# Fitting an antibody to a charged face of a core-binding domain

This site asks a binder to handle both signs of charge in a small space. A short acidic loop lies beside helices rich in arginine and lysine, with leucine, tyrosine and proline offering nonpolar surface in between. Covering those patches also strips water from nearby charges, which then need new partners.

The target is a core-binding (CB) domain-containing protein from Bacillales, and the binder is an antibody Fv. All structures and binding outcomes here are computed predictions, not measurements.

Target sequence: MEFGDFLRKNYHLGDKSVKDYISRLNVILNKGLYNGEKELTPSLIASVDREYPEDSHYRLTLKRYIEFQNKQKENRGGKNYG

Starting design: VH: QVQLQESGPGLVKPSETLSLTCTVSGGSVSSSEYRWGWIRQPPGKGLEWIGSIYNSEITYYNPSLKSRVTISVDTSKNQFSLKMNSMTAADTAVYYCARQRRMVVSVFGDLEEYIFDYWGQGTLVTVSS VL: QSALTQPPSVSGAPGQRVAISCTGSSALIGDENYVHWYQQLPRTAPKLLIYGNSNRYSGVPDRFSGSQSGTSASLVITGLQPEDEADYFCQSFDTSTSTRVFGTGTKVTVL

In silico complex, binder last:
């Protein structure tokens, strides 16, 4: 499952919104703002807000990407008996 | 109860710099909880966001005005300020300072915006020779 | 250049219902682009009425309500009163330019 598919399934987002999330995610990654953290800490929020003070969609993008990454790890570690 | 009061000259000559100050009472301009913004309204017209300041140092400006606007904070006086260079007649307007409060906007409860919840009374600035 | 378009004026008699539309691009109004509404009484500063499409700000009467569908938002005033005569502005955040954008404004006249 890719991040875009996760967004469509879990948040019912249309194609424009999914494209915007992928674009914002690429910006976050290219600036080195996210390094595999497992939760959205106050320090991580502050780093993103410093770069994008007027657009809370960037911190929401990171939040949903962390959620997606955690679900991916859950699925890889899951077993048939549950 | 927070109160905002604009102060500064009511008349500015063309090409000069406008300098306005907003005095905050009943709250702290340095609070991490709020953001502080400037909005203007030409007589008989609509509202235009100028810019905002966060955490006493992080600024964000309307792209159409960015090249000539500076917003700053003076924590010792509990004030924030607007400087706008190269004023013209088109800049004649009522200038408002305003507080922005973080509010939840999404159905999922996970998107917040900083929304103008308190405004000063406004001050008319006329640009005339 | 993004714009939030509103009708210039609407009118109604006391007790009637009026609706004010606010339309824009998908960068301004959409499934994660939220609309806020301000009331500006004559010669006063704007005050917040509705935020996040439909949430009434503290102290705002329940005869004011907001909604959003597609790239359009609406402010509805039921039980119109003389003190509702004012200018009304929608506002959103343009995600393509990272700019706070106000609508063109609507004057409500109470007949």
């Amino acid at each position: 499952m890719e991040f875009g598919d996760f967004l469509r399934k879990n948040y019912h987002l249309g194609d424009k919104s999914v494209k915007d999330y992928i674009s914002r995610l690429n910006v976050i990654l290219n600036k080195g703002l996210y390094n595999g953290e497992k939760e959205l800490t106050p320090s991580l929020i502050a780093s993103v807000d410093r770069e994008y003070p007027e657009d809370s969609h960037y911190r929401l993008t990171l939040k949903r990407y962390i959620e997606f990454q955690n679900k991916q790890k859950e699925n890889r570690g899951g077993k048939n008996y549950g | 109860q927070v109160q905002l009061q604009e102060s500064g000259p009511g008349l500015v000559k063309p090409s000069e710099t406008l300098s306005l100050t907003c005095t905050v009472s009943g709250g702290s301009v340095s609070s991490s909880e709020y953001r502080w913004g400037w909005i203007r309204q030409p007589p008989g017209k609509g509202l235009e966001w100028i810019g905002s300041i966060y955490n006493s140092e992080i600024t964000y400006y309307n792209p159409s005005l960015k090249s000539r606007v500076t917003i700053s904070v003076d924590t010792s006086k509990n004030q924030f300020s607007l400087k706008m260079n190269s004023m013209t007649a088109a800049d004649t307007a009522v200038y408002y300072c305003a507080r922005q409060r973080r509010m939840v906007v999404s159905v999922f409860g996970d998107l917040e915006e900083y929304i103008f919840d308190y405004w000063g009374q406004g001050t008319l600035v006329t640009v005339s020779s | 250049q993004s714009a939030l378009t509103q009708p210039p004026s609407v009118s109604g008699a006391p007790g009637q219902r009026v609706a004010i539309s606010c339309t824009g691009s998908s960068a301004l109004i959409g499934d994660e682009n939220y609309v806020h509404w301000y009331q500006q009484l004559p010669r006063t500063a704007p005050k917040l009425l509705i935020y996040g499409n439909s949430n009434r700000y503290s102290g705002v009467p329940d005869r004011f309500s907001g909604s959003q569908s597609g790239t359009s938002a609406s402010l509805v005033i039921t039980g119109l009163q003389p003190e509702d005569e004012a200018d009304y502005f929608c506002q959103s955040f343009d995600t393509s330019t990272s700019t706070r954008v106000f609508g063109t404004g609507t004057k409500v006249t109470v007949l």

Binder residues carry HC (heavy chain) or LC (light chain), and unprefixed residues belong to the target. Numbering runs sequentially along each chain.

## The Glu54 edge and the CDR-H3 contacts

Trial 1 is HC Ser52→Gly, at a CDR-H2 serine that only grazes the target's Glu54. Introduce it and what you get is an improvement in predicted binding, so it becomes the current lead. Glycine makes no lasting contact, but LC Ser98 gains a hydrogen bond to Asp55. Removing the side chain may let the acidic loop settle differently against the antibody.

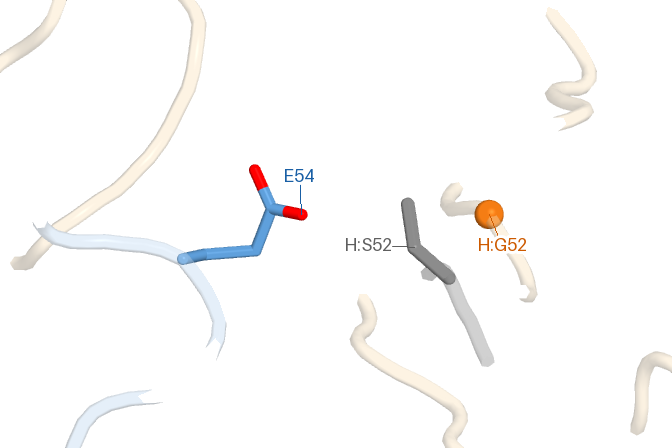
HC Ser52→Gly beside Glu54, with the old side chain in gray, the new residue in orange and the target in blue. Here and below, any dashes link polar atoms that lie close in one sampled model; the text counts only contacts that most of the models share.

Trial 2, HC Asp110→Gln, alters a CDR-H3 residue that rests on Leu60 and forms a salt bridge with Arg64. The change makes for a worse predicted binder. Glutamine keeps the Leu60 contact but offers Arg64 only a neutral hydrogen bond, suggesting that the charge matters. The contacts of HC Phe108 with Tyr11 and LC Ser98 with Asp55 also disappear.

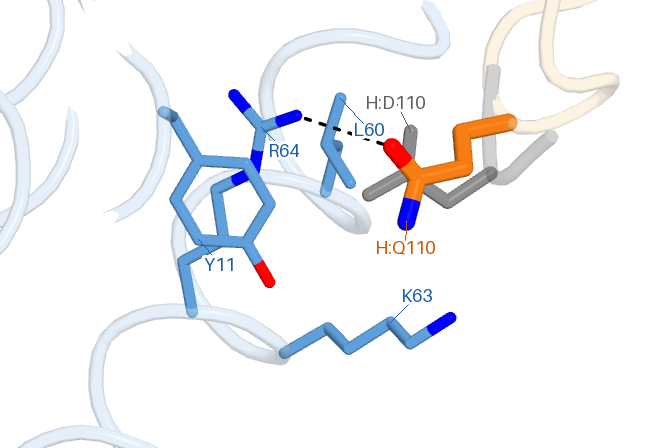
HC Asp110→Gln with Tyr11, Leu60, Lys63 and Arg64.

Trial 3, HC Phe108→Tyr, adds a hydroxyl to the CDR-H3 ring lying against Tyr11. Per the model, this probably leaves recognition intact, and the current lead stays. Tyrosine keeps the packing and adds a hydrogen bond to the Tyr11 backbone, which may only repay the cost of taking the hydroxyl out of water.

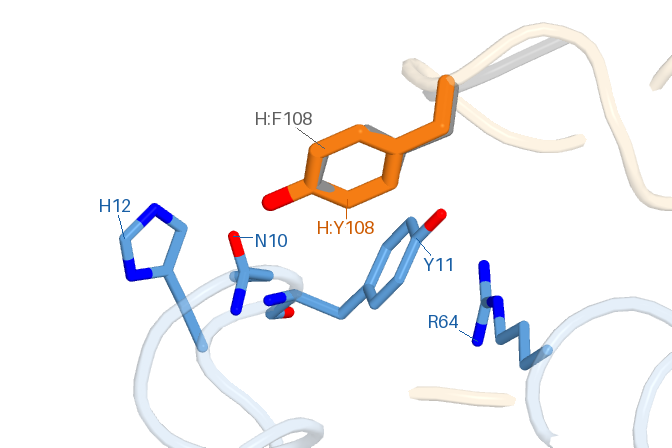
HC Phe108→Tyr with Asn10, Tyr11, His12 and Arg64.

## Around the target's Pro53–Asp55 loop

Trial 4 is LC Phe93→Tyr in CDR-L3, where phenylalanine leans on Glu54 and Asp55. Judged against the current lead, the variant's modelled hold is looser. The ring keeps both contacts, but LC Ser98 loses its hydrogen bond to Asp55. A polar tip may fit poorly in this space.

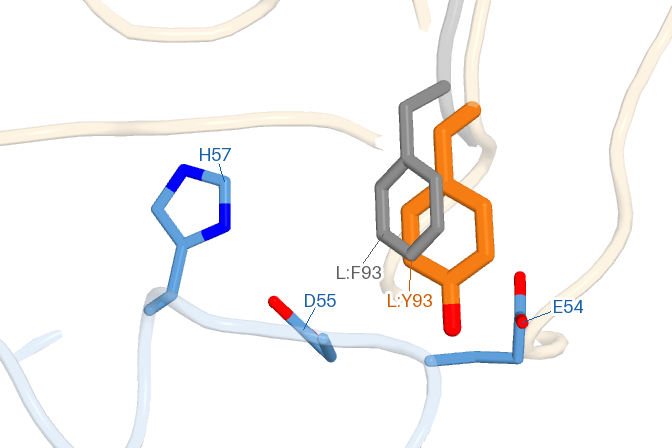
LC Phe93→Tyr beside Glu54, Asp55 and His57.

Trial 5, HC Arg35→Tyr, replaces a CDR-H1 arginine that hydrogen-bonds to the Pro53 backbone. Make this change and predicted binding declines. Tyrosine keeps that bond and adds packing against Pro53 and Glu54, so the extra contact may not make up for losing a positive charge near the acidic loop.

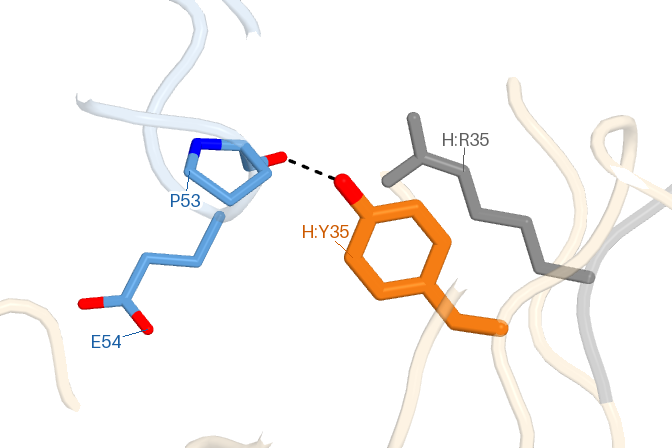
HC Arg35→Tyr beside Pro53 and Glu54.

Trial 6, LC Phe93→Lys, puts a positive charge where the ring meets Glu54 and Asp55. It makes for a far worse predicted binder. The model cannot place the antibody reliably, leaving no new contacts to interpret. Despite its acidic neighbors, this position plausibly needs nonpolar bulk.

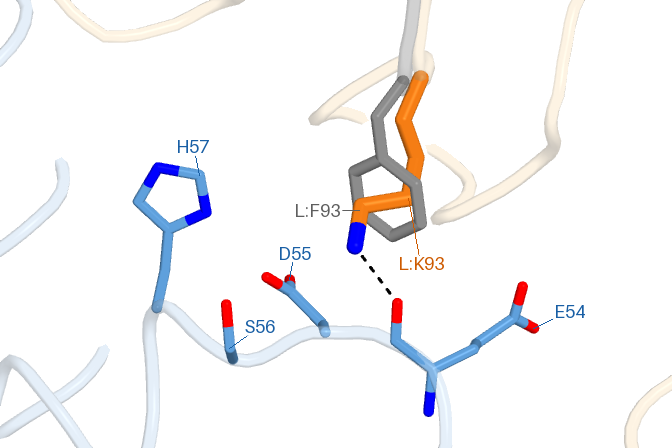
LC Phe93→Lys with Glu54, Asp55, Ser56 and His57.

Trial 7, HC Arg35→Lys, keeps the charge on the residue bonded to the Pro53 backbone. Per the model, it probably impairs recognition. The bond survives and HC Asp110 gains a salt bridge with Lys63, so the contacts don't explain the decline. With tyrosine also falling short, arginine's particular combination of reach, charge and a flat end group may be what counts.

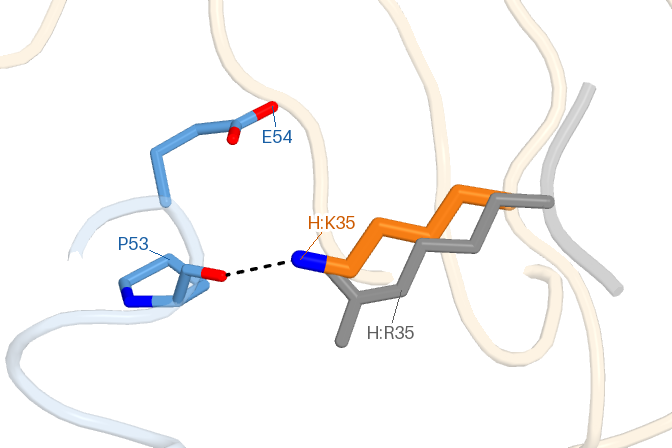
HC Arg35→Lys beside Pro53 and Glu54.

## CDR-L2 and the two CDR3 loops

Trial 8 is LC Asn55→Phe, at a CDR-L2 position with no persistent target contact. The variant's predicted hold is looser than the current lead's. Phenylalanine finds no partner either, and the bond from LC Ser98 to the target's Asp55 is lost, presumably through an indirect effect.

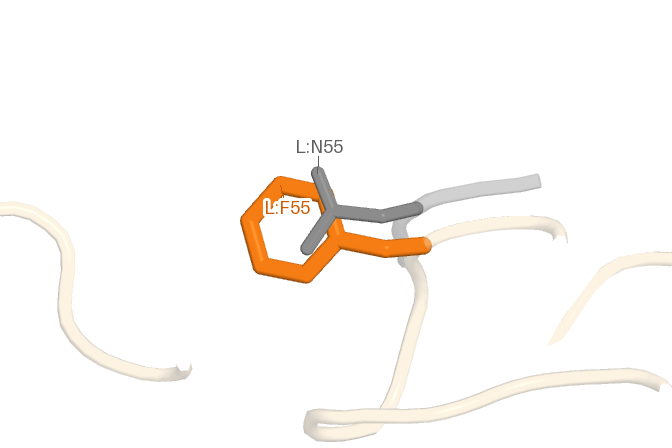
LC Asn55→Phe, with no target residue close enough to show.

Trial 9, HC Arg101→Leu, changes a CDR-H3 residue that also makes no regular contact with the target. Introduce it and computed binding improves, so it joins HC Ser52→Gly in the current lead. Leucine doesn't engage the target itself, but LC Phe93 now reaches His57. The change may shift CDR-H3 in a way that helps seat the neighboring light chain.

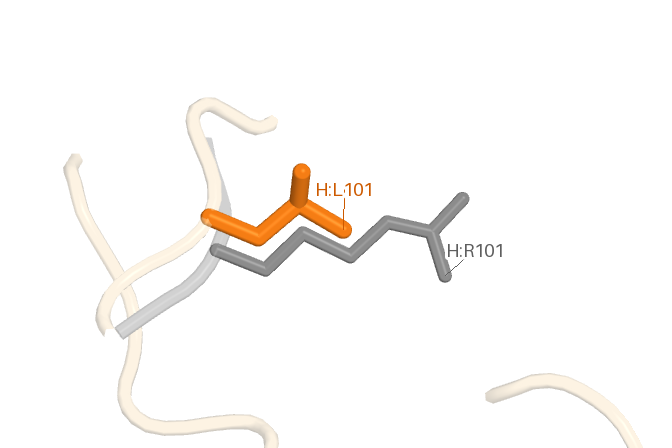
HC Arg101→Leu, with no target residue close enough to show.

Trial 10, LC Ser98→Gly, removes a CDR-L3 side chain that touches Asp55 and hydrogen-bonds to it. This makes for a worse predicted binder. Glycine loses both interactions and LC Phe93 leaves His57, although LC Arg100 gains a salt bridge with Glu54. The serine likely helps hold the acidic loop in position.

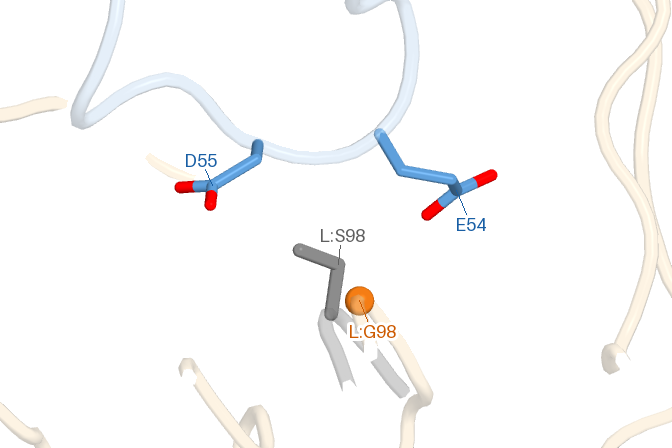
LC Ser98→Gly beside Glu54 and Asp55.

Trial 11, HC Arg102→Asp, reverses the charge of a CDR-H3 arginine that just brushes the target's Arg59. Per the model, recognition probably suffers severely. No dependable binding arrangement emerges, so contacts offer no explanation. Although an acid near Arg59 looks attractive, the arginine may be supporting its own loop, which already carries HC Asp110 and HC Glu112.

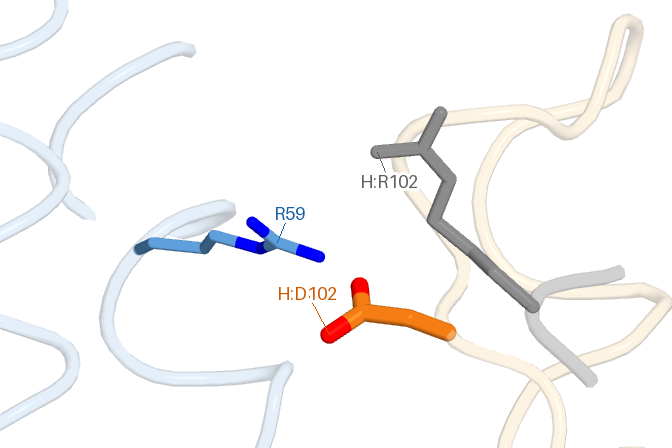
HC Arg102→Asp near Arg59, with the variant laid onto the earlier design's pose.

## The Tyr21 and His57 patch and the CDR-H2 flank

Trial 12 is LC Glu32→Asp in CDR-L1. The glutamate sits against Leu13 and Tyr21, hydrogen-bonds to Tyr21, makes a backbone hydrogen bond with His57 and forms a salt bridge with Arg64. Judged against the current lead, the variant's predicted hold is far firmer, and the change is carried forward.

Aspartate keeps all of these except the salt bridge. Elsewhere, HC Ile58 gains contact with Arg50 while LC Ser26 leaves Lys16. Making the same contacts with a side chain one methylene shorter may seat the whole antibody more favorably.

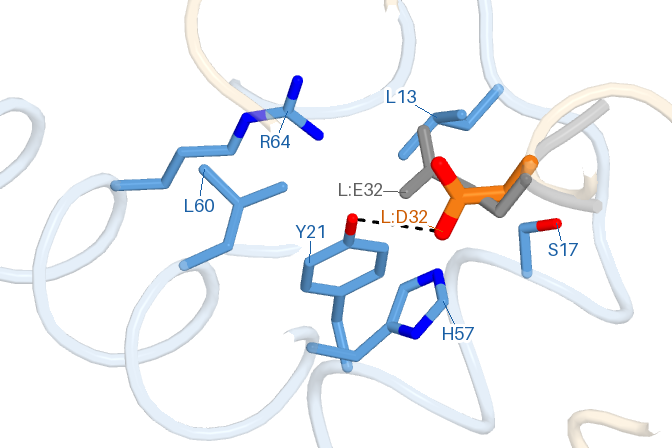
LC Glu32→Asp with Leu13, Tyr21, His57 and Arg64.

Trial 13, LC Phe93→Asn, swaps the ring, now against Glu54, Asp55 and His57, for a small amide. What you get is a steep decline in predicted binding. Asparagine holds no stable contact, LC Ser98 lets go of Asp55, and LC Thr95 loses a hydrogen bond to Lys16. LC Ser26 returns to Lys16 and LC Asp32 adds a hydrogen bond to His57, while HC Arg102 sits near the like-charged Arg59. The ring's bulk seems to support the contacts around it.

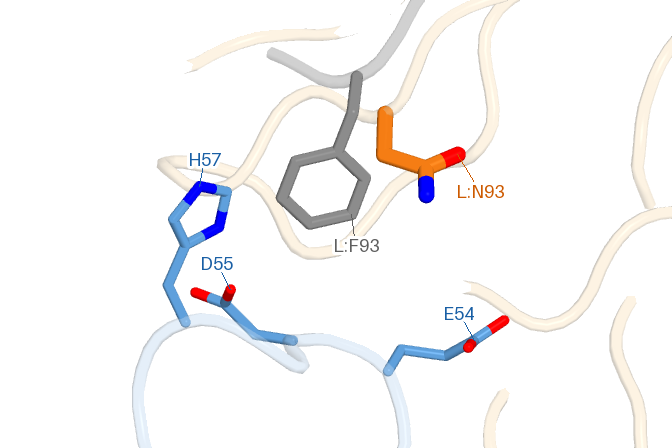
LC Phe93→Asn beside Glu54, Asp55 and His57.

Trial 14, HC Tyr54→Arg, replaces a CDR-H2 tyrosine that lies on Pro53 and hydrogen-bonds to the Asp49 backbone. It makes for a worse binder in the prediction. Arginine only skims Asp49, Arg50 and Pro53. Arg50 loses its salt bridge with HC Glu57 and its packing with HC Ile58, and HC Phe108 leaves His12. Loss of the tyrosine's fit and repulsion from Arg50 could both contribute.

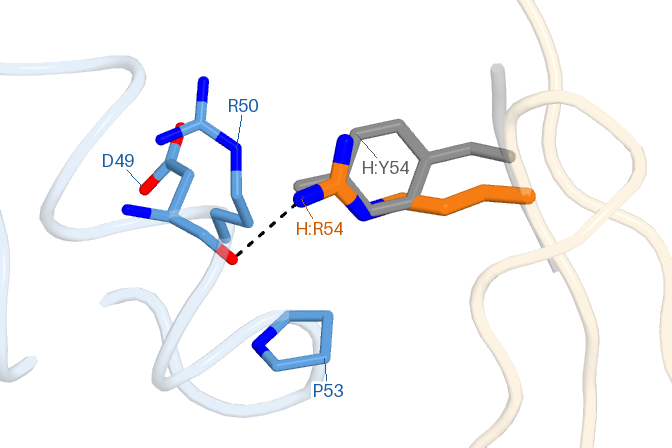
HC Tyr54→Arg with Asp49, Arg50 and Pro53.

Trial 15, LC Phe93→Met, puts a flexible nonpolar chain in place of the ring touching Glu54, Asp55 and His57. Per the model, recognition is probably unchanged, and the current lead stays. Methionine contacts only Asp55, while LC Asp32 adds a hydrogen bond to His57. Set beside tyrosine, lysine and asparagine, this suggests that nonpolar bulk matters more here than aromaticity.

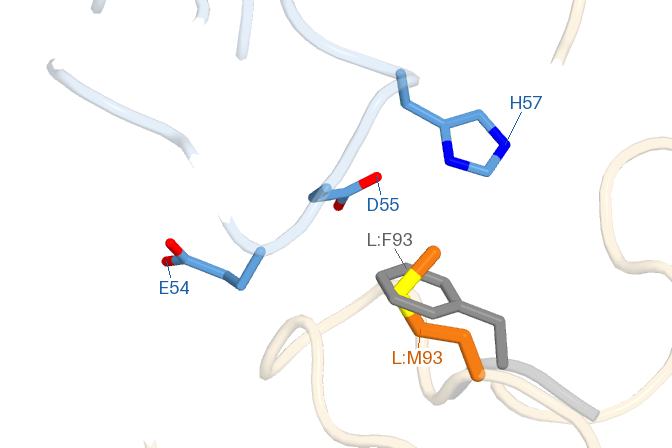
LC Phe93→Met beside Glu54, Asp55 and His57.

## The whole interface

The best design combines HC Ser52→Gly, HC Arg101→Leu and LC Glu32→Asp. It is predicted to bind far better than the start, with a confidently modelled interface.

Final design: VH: QVQLQESGPGLVKPSETLSLTCTVSGGSVSSSEYRWGWIRQPPGKGLEWIGGIYNSEITYYNPSLKSRVTISVDTSKNQFSLKMNSMTAADTAVYYCARQLRMVVSVFGDLEEYIFDYWGQGTLVTVSS VL: QSALTQPPSVSGAPGQRVAISCTGSSALIGDDNYVHWYQQLPRTAPKLLIYGNSNRYSGVPDRFSGSQSGTSASLVITGLQPEDEADYFCQSFDTSTSTRVFGTGTKVTVL

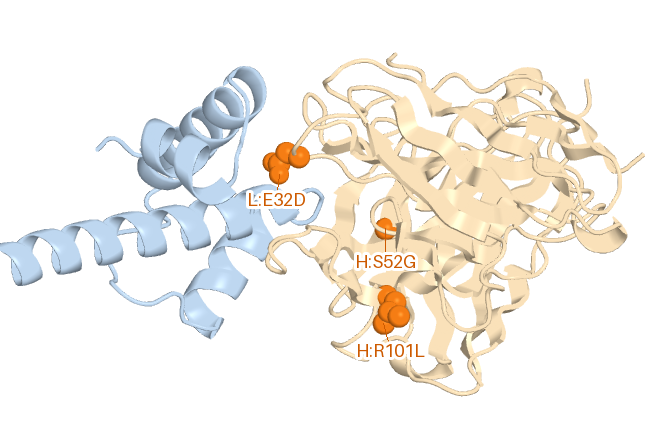
The final complex, with the target in pale blue, the binder in pale orange and side chains that differ from the start as orange spheres.

Around the target's acidic loop, the predictions favor arginine at HC 35, tyrosine at HC 54, a serine at LC 98 to bond with Asp55, and a sizeable nonpolar residue, phenylalanine or methionine, at LC 93. On the helical side, they favor a negative charge at HC 110 for Arg64 and the shorter acid at LC 32 for Tyr21, with either phenylalanine or tyrosine at HC 108 against Tyr11. Behind the direct contacts, they prefer glycine at HC 52 and leucine at HC 101.

They disfavor polar or charged residues at LC 93, phenylalanine at LC 55, and arginine at HC 54 beside Arg50. They also argue against pairing charges by proximity alone, since lysine at LC 93 and aspartate at HC 102 both look complementary yet sharply reduce predicted binding.